The starting design was an antibody Fv that sat against a DUF7793 domain-containing protein from Saprospira, covering a largely helical surface and an adjoining loop. All structures and outcomes below were computed with a structural model and, although plausible, have not been verified by measurement.

Target sequence: MEKELMITPIAKLWQLGPKLLRVEYLPVVTEIEKIDAHFALLTEHFGKELYMLVDIRQVRSANAKARRHIAKNNDVTAAAAIIVNNGPSAIIGNFFLRFDGPPFPAKLFTQEEKALNWLNKQN

Starting design: VH: EVQLVQSGAEVKKPGSSVKVSCKASGGIFLLYLFSWVRQAPGQGLEWMGVILALDGEADYAQKFQGRVTITADESTSTAYMELSSLRSEDTAVYYCARIDNLVDEGEEEYWGQGTLVTVSS VL: NFMLTQPHSVSESPGKTVTISCTRSSGNIGIHWVQWYQQRPGSAPTTVIYRNDKRESGVPDRFSGSIDSSSNSASLTISGLKTEDEADYYCQSLDSSTSDQVFGGGTKLTVL

Structure prediction before any mutation:
């Protein structure tokens, strides 16, 4: 895998295209200030209307306030494909999409290739 | 083989509290979500809240915020819903539902048998 | 805040097809998943459709779910109607502004 483009307080980023990012969340996503800093960096460097390939397979902790904050305050995302494994990340991802409810199209995948294919069709 | 068994019916006085249990069998408890839904006699379904057992964090419907507490106890594989300051309009059947995440982006939902709570003076 | 509106009742003969509508009063029906639940008299609800159009395990393929963006509605379609399909049916979706799960008022399906 190529070197990451940048590290935010909650994620590693790669740019795969002008408006297409790969985002790998760090293991702990619980602090509101770090989440706000992350989205400010995305806006500053890439603008809005971003297509996100989001890998949450490393996430071990993302409390309810953090998840709801992400869902309600993520105004940069046009669509997200979320990569999970069979285990904690799948449960967190499903909960996020069903109960926290981000305001953009989003879908869970266990295979990164399928995630990217779906995401490209949203553009 | 997945079973959700809820505690028995209760009769309560206004102003008191009720705590309904939902014991889950099968699988790994921490990987489940537990949702609570109620149904007043002759009425439709009403969502109360949800807990992610993994982190013990609950979200509550706005209508019940401040009156409802949802918890999960891994050691007994049991989820709980407690409703305080009961009123006559809280008379309902209370259901728990367990949401399992399936391989390949799927999910399955299992429902408990329901618990009748009657609030009368 | 929004409502999910369902017809109060629908009826159809065995072997025929019925469609139950679920119209969202505000916001785009296509953004948040729609679930469908079946409740037979005296029983707990069971899930029949999740994530708009996916059948729960054990649900016959004559049950299908769909989304219609132009009418801002979801539909549950039951083909080859059987007498055991007689039940109340509820749609459900998310209000992302409050994180509340909102149920429709329910539809009583009668199979004559």
């Amino acid at each position: 895998m190529e070197k990451e483009l940048m590290i935010t307080p909650i994620a590693k980023l790669w740019q795969l295209g002008p408006k297409l990012l790969r985002v790998e969340y760090l293991p702990v996503v619980t602090e509101i200030e770090k989440i706000d800093a992350h989205f400010a960096l995305l806006t500053e460097h890439f603008g809005k209307e971003l297509y996100m390939l989001v890998d949450i397979r490393q996430v071990r902790s993302a409390n309810a306030k953090a998840r709801r904050h992400i869902a309600k305050n993520n105004d940069v995302t046009a669509a997200a494909a979320i990569i999970v494994n069979n285990g904690p990340s799948a449960i967190i991802g499903n909960f996020f999409l069903r109960f926290d409810g981000p305001p953009f199209p989003a879908k869970l995948f266990t295979q990164e290739e399928k995630a990217l294919n779906w995401l490209n069709k949203q553009n | 083989e997945v079973q959700l068994v809820q505690s028995g019916a209760e009769v309560k006085k206004p102003g008191s509290s009720v705590k309904v249990s939902c014991k889950a069998s099968g699988g790994i408890f921490l990987l489940y979500l537990f949702s609570w839904v109620r149904q007043a006699p002759g009425q439709g379904l009403e969502w109360m809240g949800v807990i992610l057992a993994l982190d013990g964090e609950a979200d509550y419907a706005q209508k019940f915020q401040g009156r409802v507490t949802i918890t999960a106890d891994e050691s007994t594989s049991t989820a709980y819903m407690e409703l305080s300051s009961l009123r006559s309009e809280d008379t309902a059947v209370y259901y728990c539902a367990r949401i399992d995440n399936l391989v390949d982006e799927g999910e399955e939902e299992y429902w408990g048998q329901g618990t009748l709570v009657t609030v009368s003076s | 805040n929004f409502m999910l509106t369902q017809p109060h009742s629908v009826s159809e003969s065995p072997g025929k097809t019925v469609t139950i509508s679920c119209t969202r009063s505000s916001g785009n029906i296509g953004i948040h998943w729609v679930q469908w639940y079946q409740q037979r008299p005296g029983s707990a609800p069971t899930t029949v459709i999740y994530r708009n159009d996916k059948r729960e395990s054990g649900v016959p393929d004559r049950f299908s779910g769909s989304i219609d963006s132009s009418s801002n509605s979801a539909s549950l379609t039951i083909s080859g109607l059987k007498t055991e399909d007689e039940a109340d049916y509820y749609c459900q979706s998310l209000d992302s502004s409050t994180s509340d799960q909102v149920f429709g008022g329910g539809t009583k399906l009668t199979v004559l």

With residues numbered sequentially along each chain, heavy-chain Leu31, Leu33, Val50 and Leu52 covered a hydrophobic patch formed by target Ile91, Phe95 and Phe99. Heavy-chain Asp55 and Asp59 made salt bridges with target Arg67 and Arg68, respectively, while heavy-chain Glu107 and Glu109 paired with target Arg98. The light chain also lay against target Arg98 and reached the loop at target Gly101 and Pro103. Each variant was compared with the best design up to that point, called the template.

Trial 1 introduced heavy-chain Asn101Leu and Asp104Ile, and the prediction was much tighter binding. Both polar residues had only grazed the target. Heavy-chain Leu101 now packed against target Asn94 and Phe95, with backbone hydrogen bonds to target Ile91 and Asn94, while heavy-chain Ile104 lay on target Leu108, Phe109 and Thr110. Between them, heavy-chain Leu102 settled onto target Gly87 and Ile91. Burial of nonpolar surface by CDR-H3 probably explained the gain, although neither substitution was tested alone. This variant became the template.

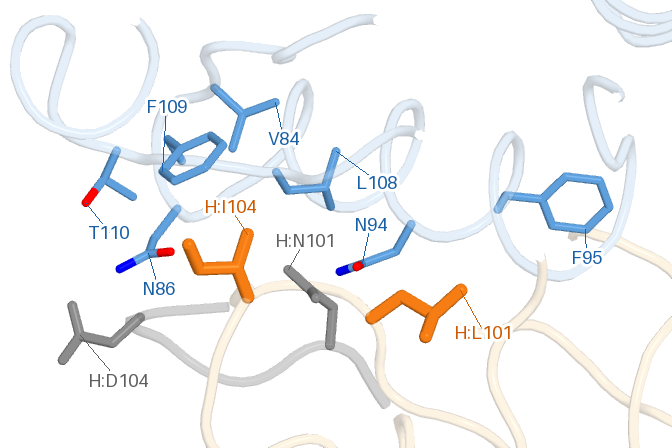
Heavy-chain Asn101Leu and Asp104Ile near target Asn94, Phe95 and Leu108 to Thr110, with the old binder laid onto the new pose, old side chains in gray, new ones in orange and target residues in blue. Here and below, any dashes link polar atoms that lie close in one sampled model; the text goes by what most predictions agree on, which may be fewer bonds.

In trial 2, the variant with heavy-chain Val103Asp and light-chain Leu94Val was predicted to bind more strongly than the template. Heavy-chain Asp103 kept the backbone hydrogen bond to target Asn94 but no longer packed against target Asn86, and light-chain Val94 touched target Gly101 as the leucine had. Elsewhere, light-chain His32 gained a hydrogen bond to the backbone of target Gly101, while CDR-H3 lost backbone hydrogen bonds to target Gly87 and Ile91. These mixed changes did not clearly explain the improvement. Both substitutions were carried forward.

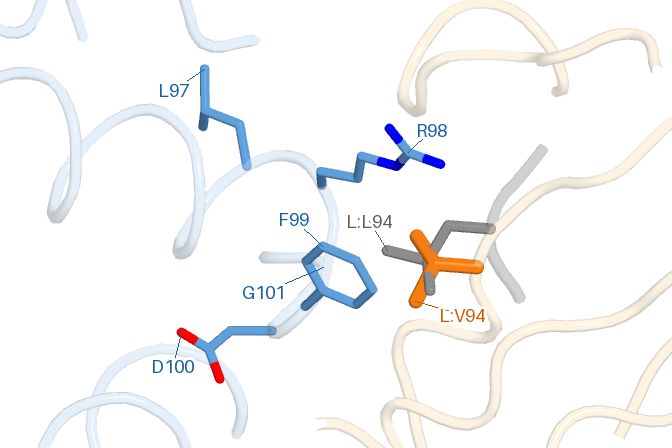
Light-chain Leu94Val beside target Leu97 to Gly101.

According to the prediction for trial 3, light-chain Ile31Leu and Ser99Tyr made the Fv worse at holding the target. Light-chain Leu31 still touched target Phe104 and Pro105, but both it and light-chain Ser96 lost contact with target Pro103. The tyrosine reached target Arg68 and Lys72, exchanging the serine's hydrogen bond to the backbone of target Asp100 for one to the backbone of target Arg68. A poorer fit along the proline-rich loop may have outweighed these new contacts. The template was retained.

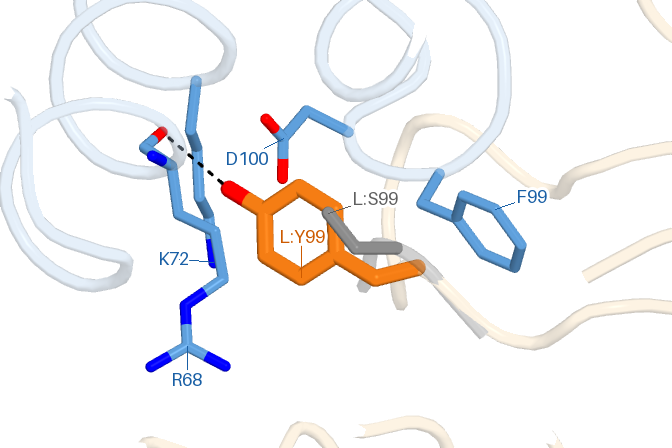
Light-chain Ser99Tyr with target Arg68, Lys72, Phe99 and Asp100.

Trial 4 tested heavy-chain Asp55Ser with light-chain Arg51Lys, and the computed verdict was a loss. The lysine preserved the hydrogen bond to target Asn94, whereas the serine gave up the salt bridge to target Arg67 and found no lasting contact. Removal of that charge pair was a plausible cause, although light-chain His32 also lost its hydrogen bonds to the backbone of target Gly101 and Pro102. Neither substitution was kept.

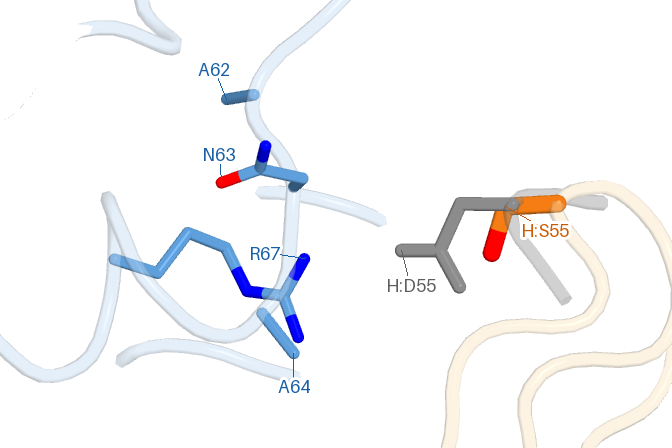
Heavy-chain Asp55Ser near target Ala62 to Ala64 and Arg67.

When light-chain Gln35Trp and Thr98Glu were introduced in trial 5, predicted binding held about steady. The tryptophan rested against target Arg98, as the glutamine had. The glutamate made no stable contact, and the threonine's backbone hydrogen bond to target Arg68 disappeared. There appeared to be room for an aromatic ring beside target Arg98, but the pair brought no net benefit and the template was unchanged.

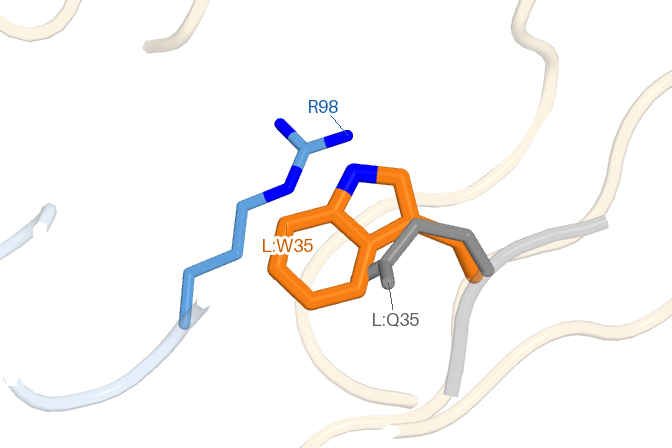
Light-chain Gln35Trp beside target Arg98.

Relative to the template, the light-chain Arg51Gly and Gln92Ser variant of trial 6 was predicted to be a far weaker binder. Light-chain Arg51 had hydrogen-bonded to target Asn94, and light-chain Gln92 had only brushed target Arg98. The variant could not be placed reliably on the target, so its contacts were unknown. Glycine might have loosened CDR-L2, or serine might have left the base of CDR-L3 poorly supported. Both were discarded.

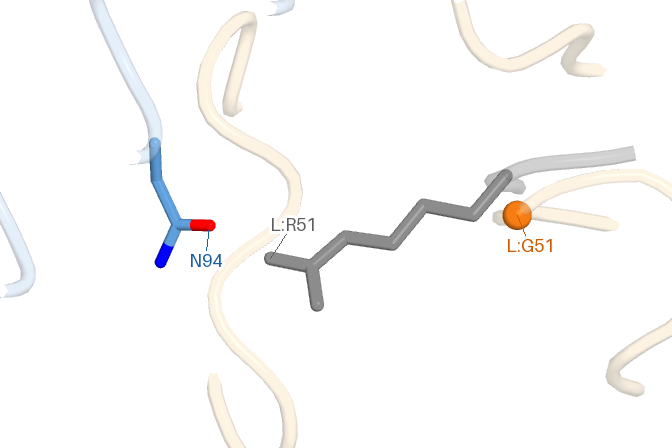
Light-chain Arg51Gly near target Asn94, with the variant laid onto the template's pose.

In trial 7, light-chain Gln92Leu and Ser99Asn left the Fv much less able to hold the target in the model. No dependable binding arrangement emerged to show what became of the hydrogen bond from light-chain Ser99 to the backbone of target Asp100. As in trial 6, a large loss accompanied replacement of light-chain Gln92, which suggested a structural role despite its marginal target contact, though neither trial isolated it. The template stood.

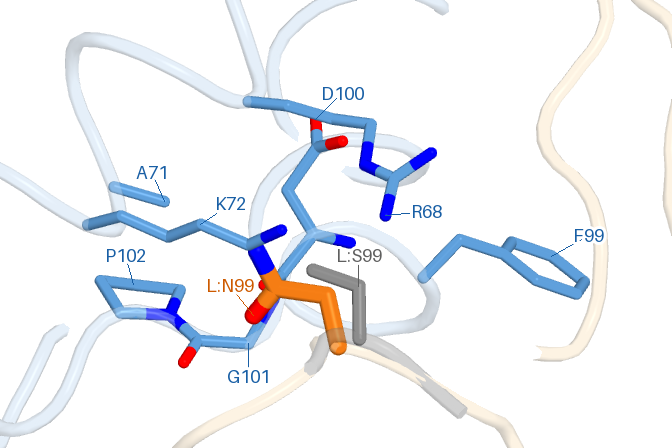
Light-chain Ser99Asn near target Arg68, Lys72 and Phe99 to Pro102, with the variant laid onto the template's pose.

Heavy-chain Glu109Arg and light-chain Ser99Ile were assessed in trial 8, and the predicted result was a large loss. The bound position was again uncertain, leaving only the former contacts as a guide. The arginine put a positive charge where glutamate had paired with target Arg98, and the isoleucine lacked a hydroxyl to offer the backbone of target Asp100. Either change could have been damaging, and neither was carried forward.

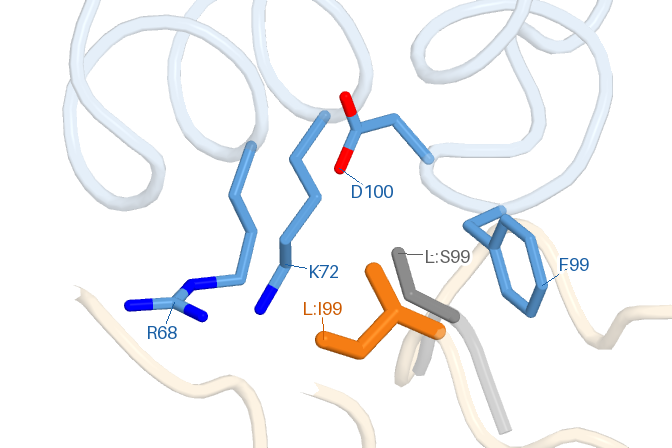
Light-chain Ser99Ile with target Arg68, Lys72, Phe99 and Asp100.

Introducing heavy-chain Leu31Trp and light-chain Gln101Tyr in trial 9 gave much looser predicted binding. In the template, the leucine lay on target Ile91, and the glutamine both packed against target Phe99 and hydrogen-bonded to its backbone. The model did not settle on a convincing complex for the variant. One or both aromatic side chains may have been too large for the space around the hydrophobic patch, and the pair was set aside.

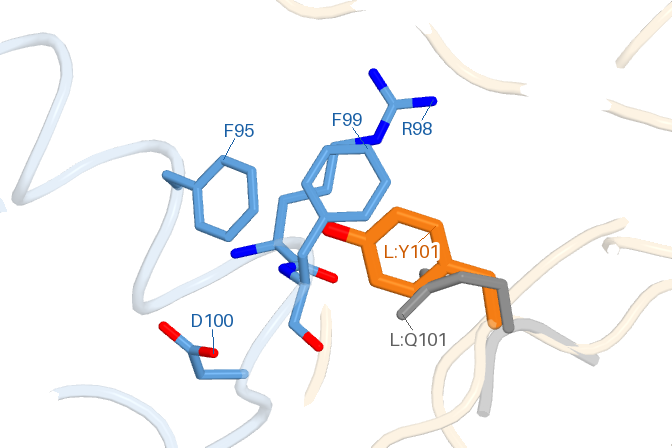
Light-chain Gln101Tyr near target Phe95 and Arg98 to Asp100, with the variant laid onto the template's pose.

In trial 10, the heavy-chain Leu31Val and Leu33Ala variant was predicted to bind far more strongly than the template. The valine kept the contact with target Ile91, and the alanine stayed on target Phe95 while releasing target Phe99. Heavy-chain Leu54 gained packing against target Pro88, Ile91 and Ile92, although heavy-chain Leu52 and Ile99 drew back from target Ile91 and Phe99, respectively. Smaller CDR-H1 side chains may together have let the neighbouring CDR-H2 seat better on the helix. This variant became the template.

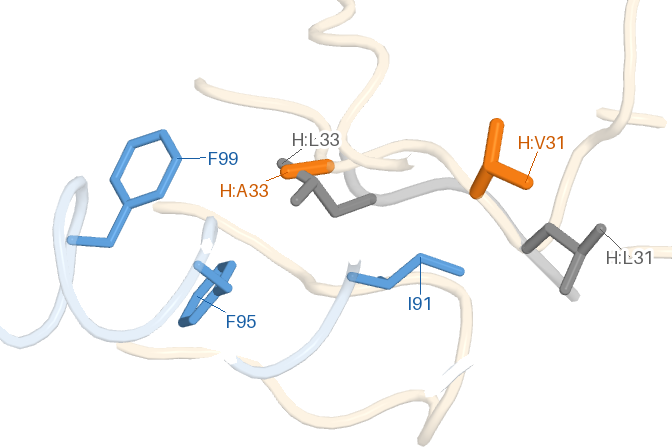
Heavy-chain Leu31Val and Leu33Ala with target Ile91, Phe95 and Phe99.

As modelled in trial 11, heavy-chain Asp59Glu and Leu102Phe made the Fv about as good at holding the target as before. The longer acid kept the salt bridge to target Arg68 and added one to target Arg67, but remained near the like charge of target Asp100. The phenylalanine touched target Asn86, whereas the leucine had covered target Gly87 and Ile91. Gains and losses may have cancelled, and the template was kept.

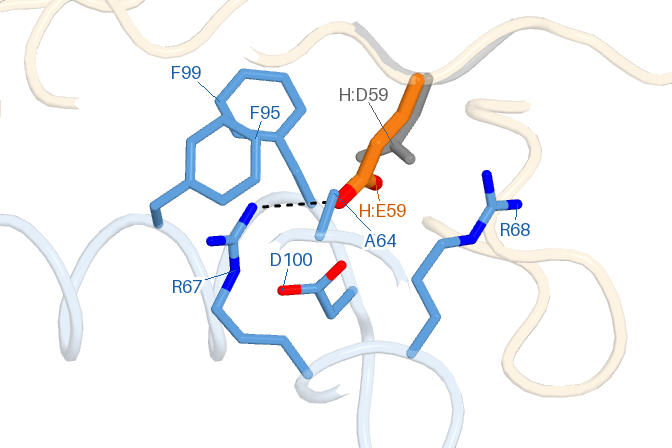
Heavy-chain Asp59Glu among target Ala64, Arg67, Arg68, Phe95 and Asp100.

Trial 12 evaluated heavy-chain Leu30Tyr with light-chain Arg51His, and the computed verdict was neutral. The tyrosine packed against target Ile91, which the leucine had scarcely reached. The histidine lost the arginine's hydrogen bond to target Asn94, and light-chain Trp33 lost contact with target Leu97. Either these effects offset one another or none mattered much. The substitutions were not adopted.

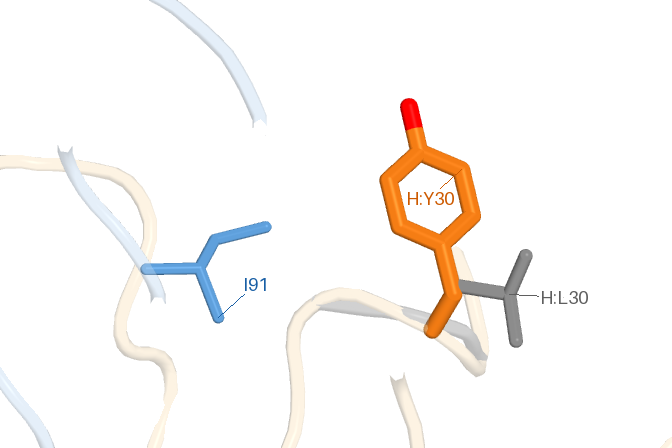
Heavy-chain Leu30Tyr beside target Ile91.

With light-chain Arg51Thr and Thr98Asp introduced in trial 13, expected binding was essentially unchanged. Target Asn94 lost its hydrogen bonds with light-chain position 51 and heavy-chain Asp103. Light-chain Asp98 made a backbone hydrogen bond to target Arg68, where the threonine had merely skimmed target Lys72. Together with trial 12, this suggested that the light-chain Arg51 hydrogen bond was dispensable and that its removal alone did not explain trial 6. The template remained in place.

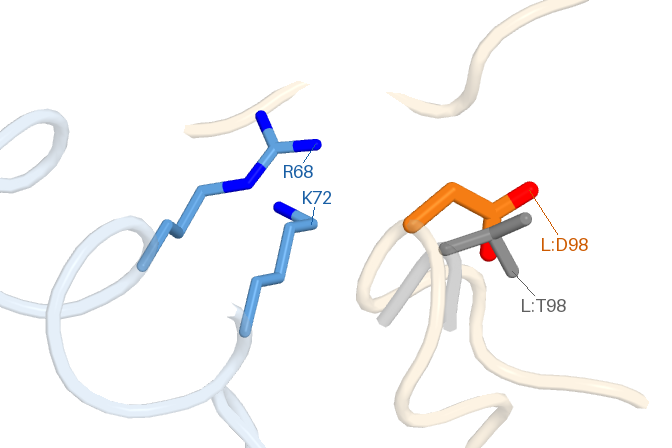
Light-chain Thr98Asp near target Arg68 and Lys72.

Against the template, the heavy-chain Leu52Lys and Ile99Tyr variant of trial 14 was the weaker predicted binder. The tyrosine packed against target Arg98 and Phe99, which the isoleucine had hardly touched. The lysine kept the leucine's contact with target Phe95 but brought a positive charge close to target Arg67. That arginine switched its salt bridge from heavy-chain Asp55 to Asp59, and heavy-chain Leu54 lost target Pro88 and Ile92. Repulsion may have displaced CDR-H2, though the added bulk in CDR-H3 could also have contributed. Neither substitution was retained.

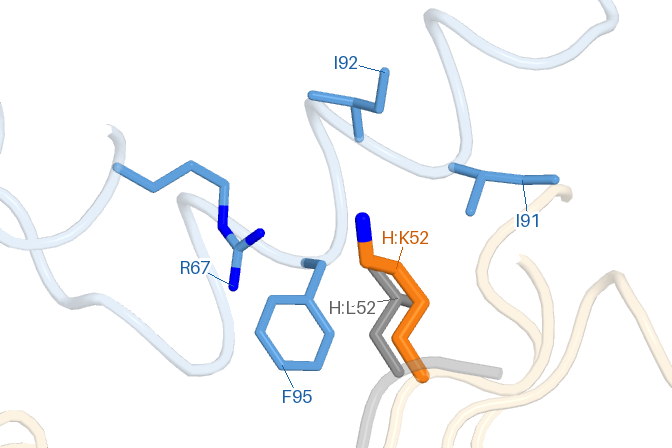
Heavy-chain Leu52Lys with target Arg67, Ile91, Ile92 and Phe95.

According to the prediction for trial 15, heavy-chain Val31Ser and light-chain His32Asn made the Fv neither clearly better nor worse at holding the target. The serine still touched target Ile91. The asparagine kept the packing against target Gly101 and the hydrogen bond to the backbone of target Pro102, while light-chain Ser96 took over the bond to the backbone of target Gly101. This preservation of contacts probably explained the tolerance, and the template was unchanged.

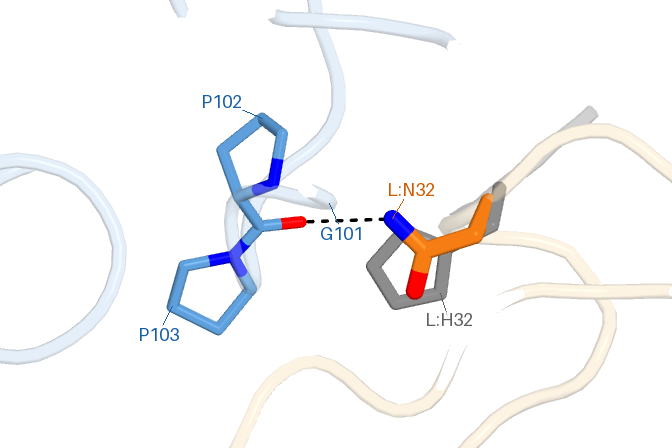
Light-chain His32Asn beside target Gly101, Pro102 and Pro103.

The best design overall was therefore the variant from trial 10, which was predicted to bind far better than the start. It carried heavy-chain Leu31Val, Leu33Ala, Asn101Leu, Val103Asp and Asp104Ile, together with light-chain Leu94Val.

Final design: VH: EVQLVQSGAEVKKPGSSVKVSCKASGGIFLVYAFSWVRQAPGQGLEWMGVILALDGEADYAQKFQGRVTITADESTSTAYMELSSLRSEDTAVYYCARIDLLDIEGEEEYWGQGTLVTVSS VL: NFMLTQPHSVSESPGKTVTISCTRSSGNIGIHWVQWYQQRPGSAPTTVIYRNDKRESGVPDRFSGSIDSSSNSASLTISGLKTEDEADYYCQSVDSSTSDQVFGGGTKLTVL

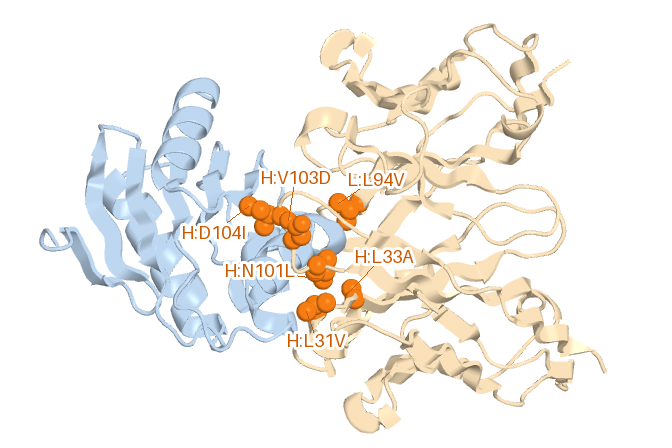
The final complex, with the target in pale blue, the Fv in pale orange and side chains that differ from the start as orange spheres.

Taken together, the predictions favored compact, mostly nonpolar cover for target Ile91, Phe95 and Phe99, with small side chains at heavy-chain positions 31 and 33 and aliphatic ones at 50, 52 and 54. They also favored aliphatic residues at heavy-chain positions 101 and 104, the latter extending the interface to target Leu108 and Phe109. Around this core, the preferred designs kept acids at heavy-chain positions 55 and 59 for target Arg67 and Arg68, and at 107 and 109 for target Arg98, which light-chain Trp33, Gln35 and Tyr37 also contacted. The target backbone from Phe99 to Pro102 was best met by hydrogen-bonding side chains such as light-chain His32, Ser99 and Gln101, with light-chain Ile31 packed further along the loop.

The predictions disfavored variants with a positive charge at heavy-chain position 52 or 109, no acid at heavy-chain position 55, large aromatics at heavy-chain position 31 and light-chain position 101, or a replacement for light-chain Gln92 or Ser99. Light-chain position 51 accepted histidine or threonine, whereas lysine and glycine appeared only in variants predicted to be weaker. Because every substitution was made alongside another, each of these single-position preferences remained an inference.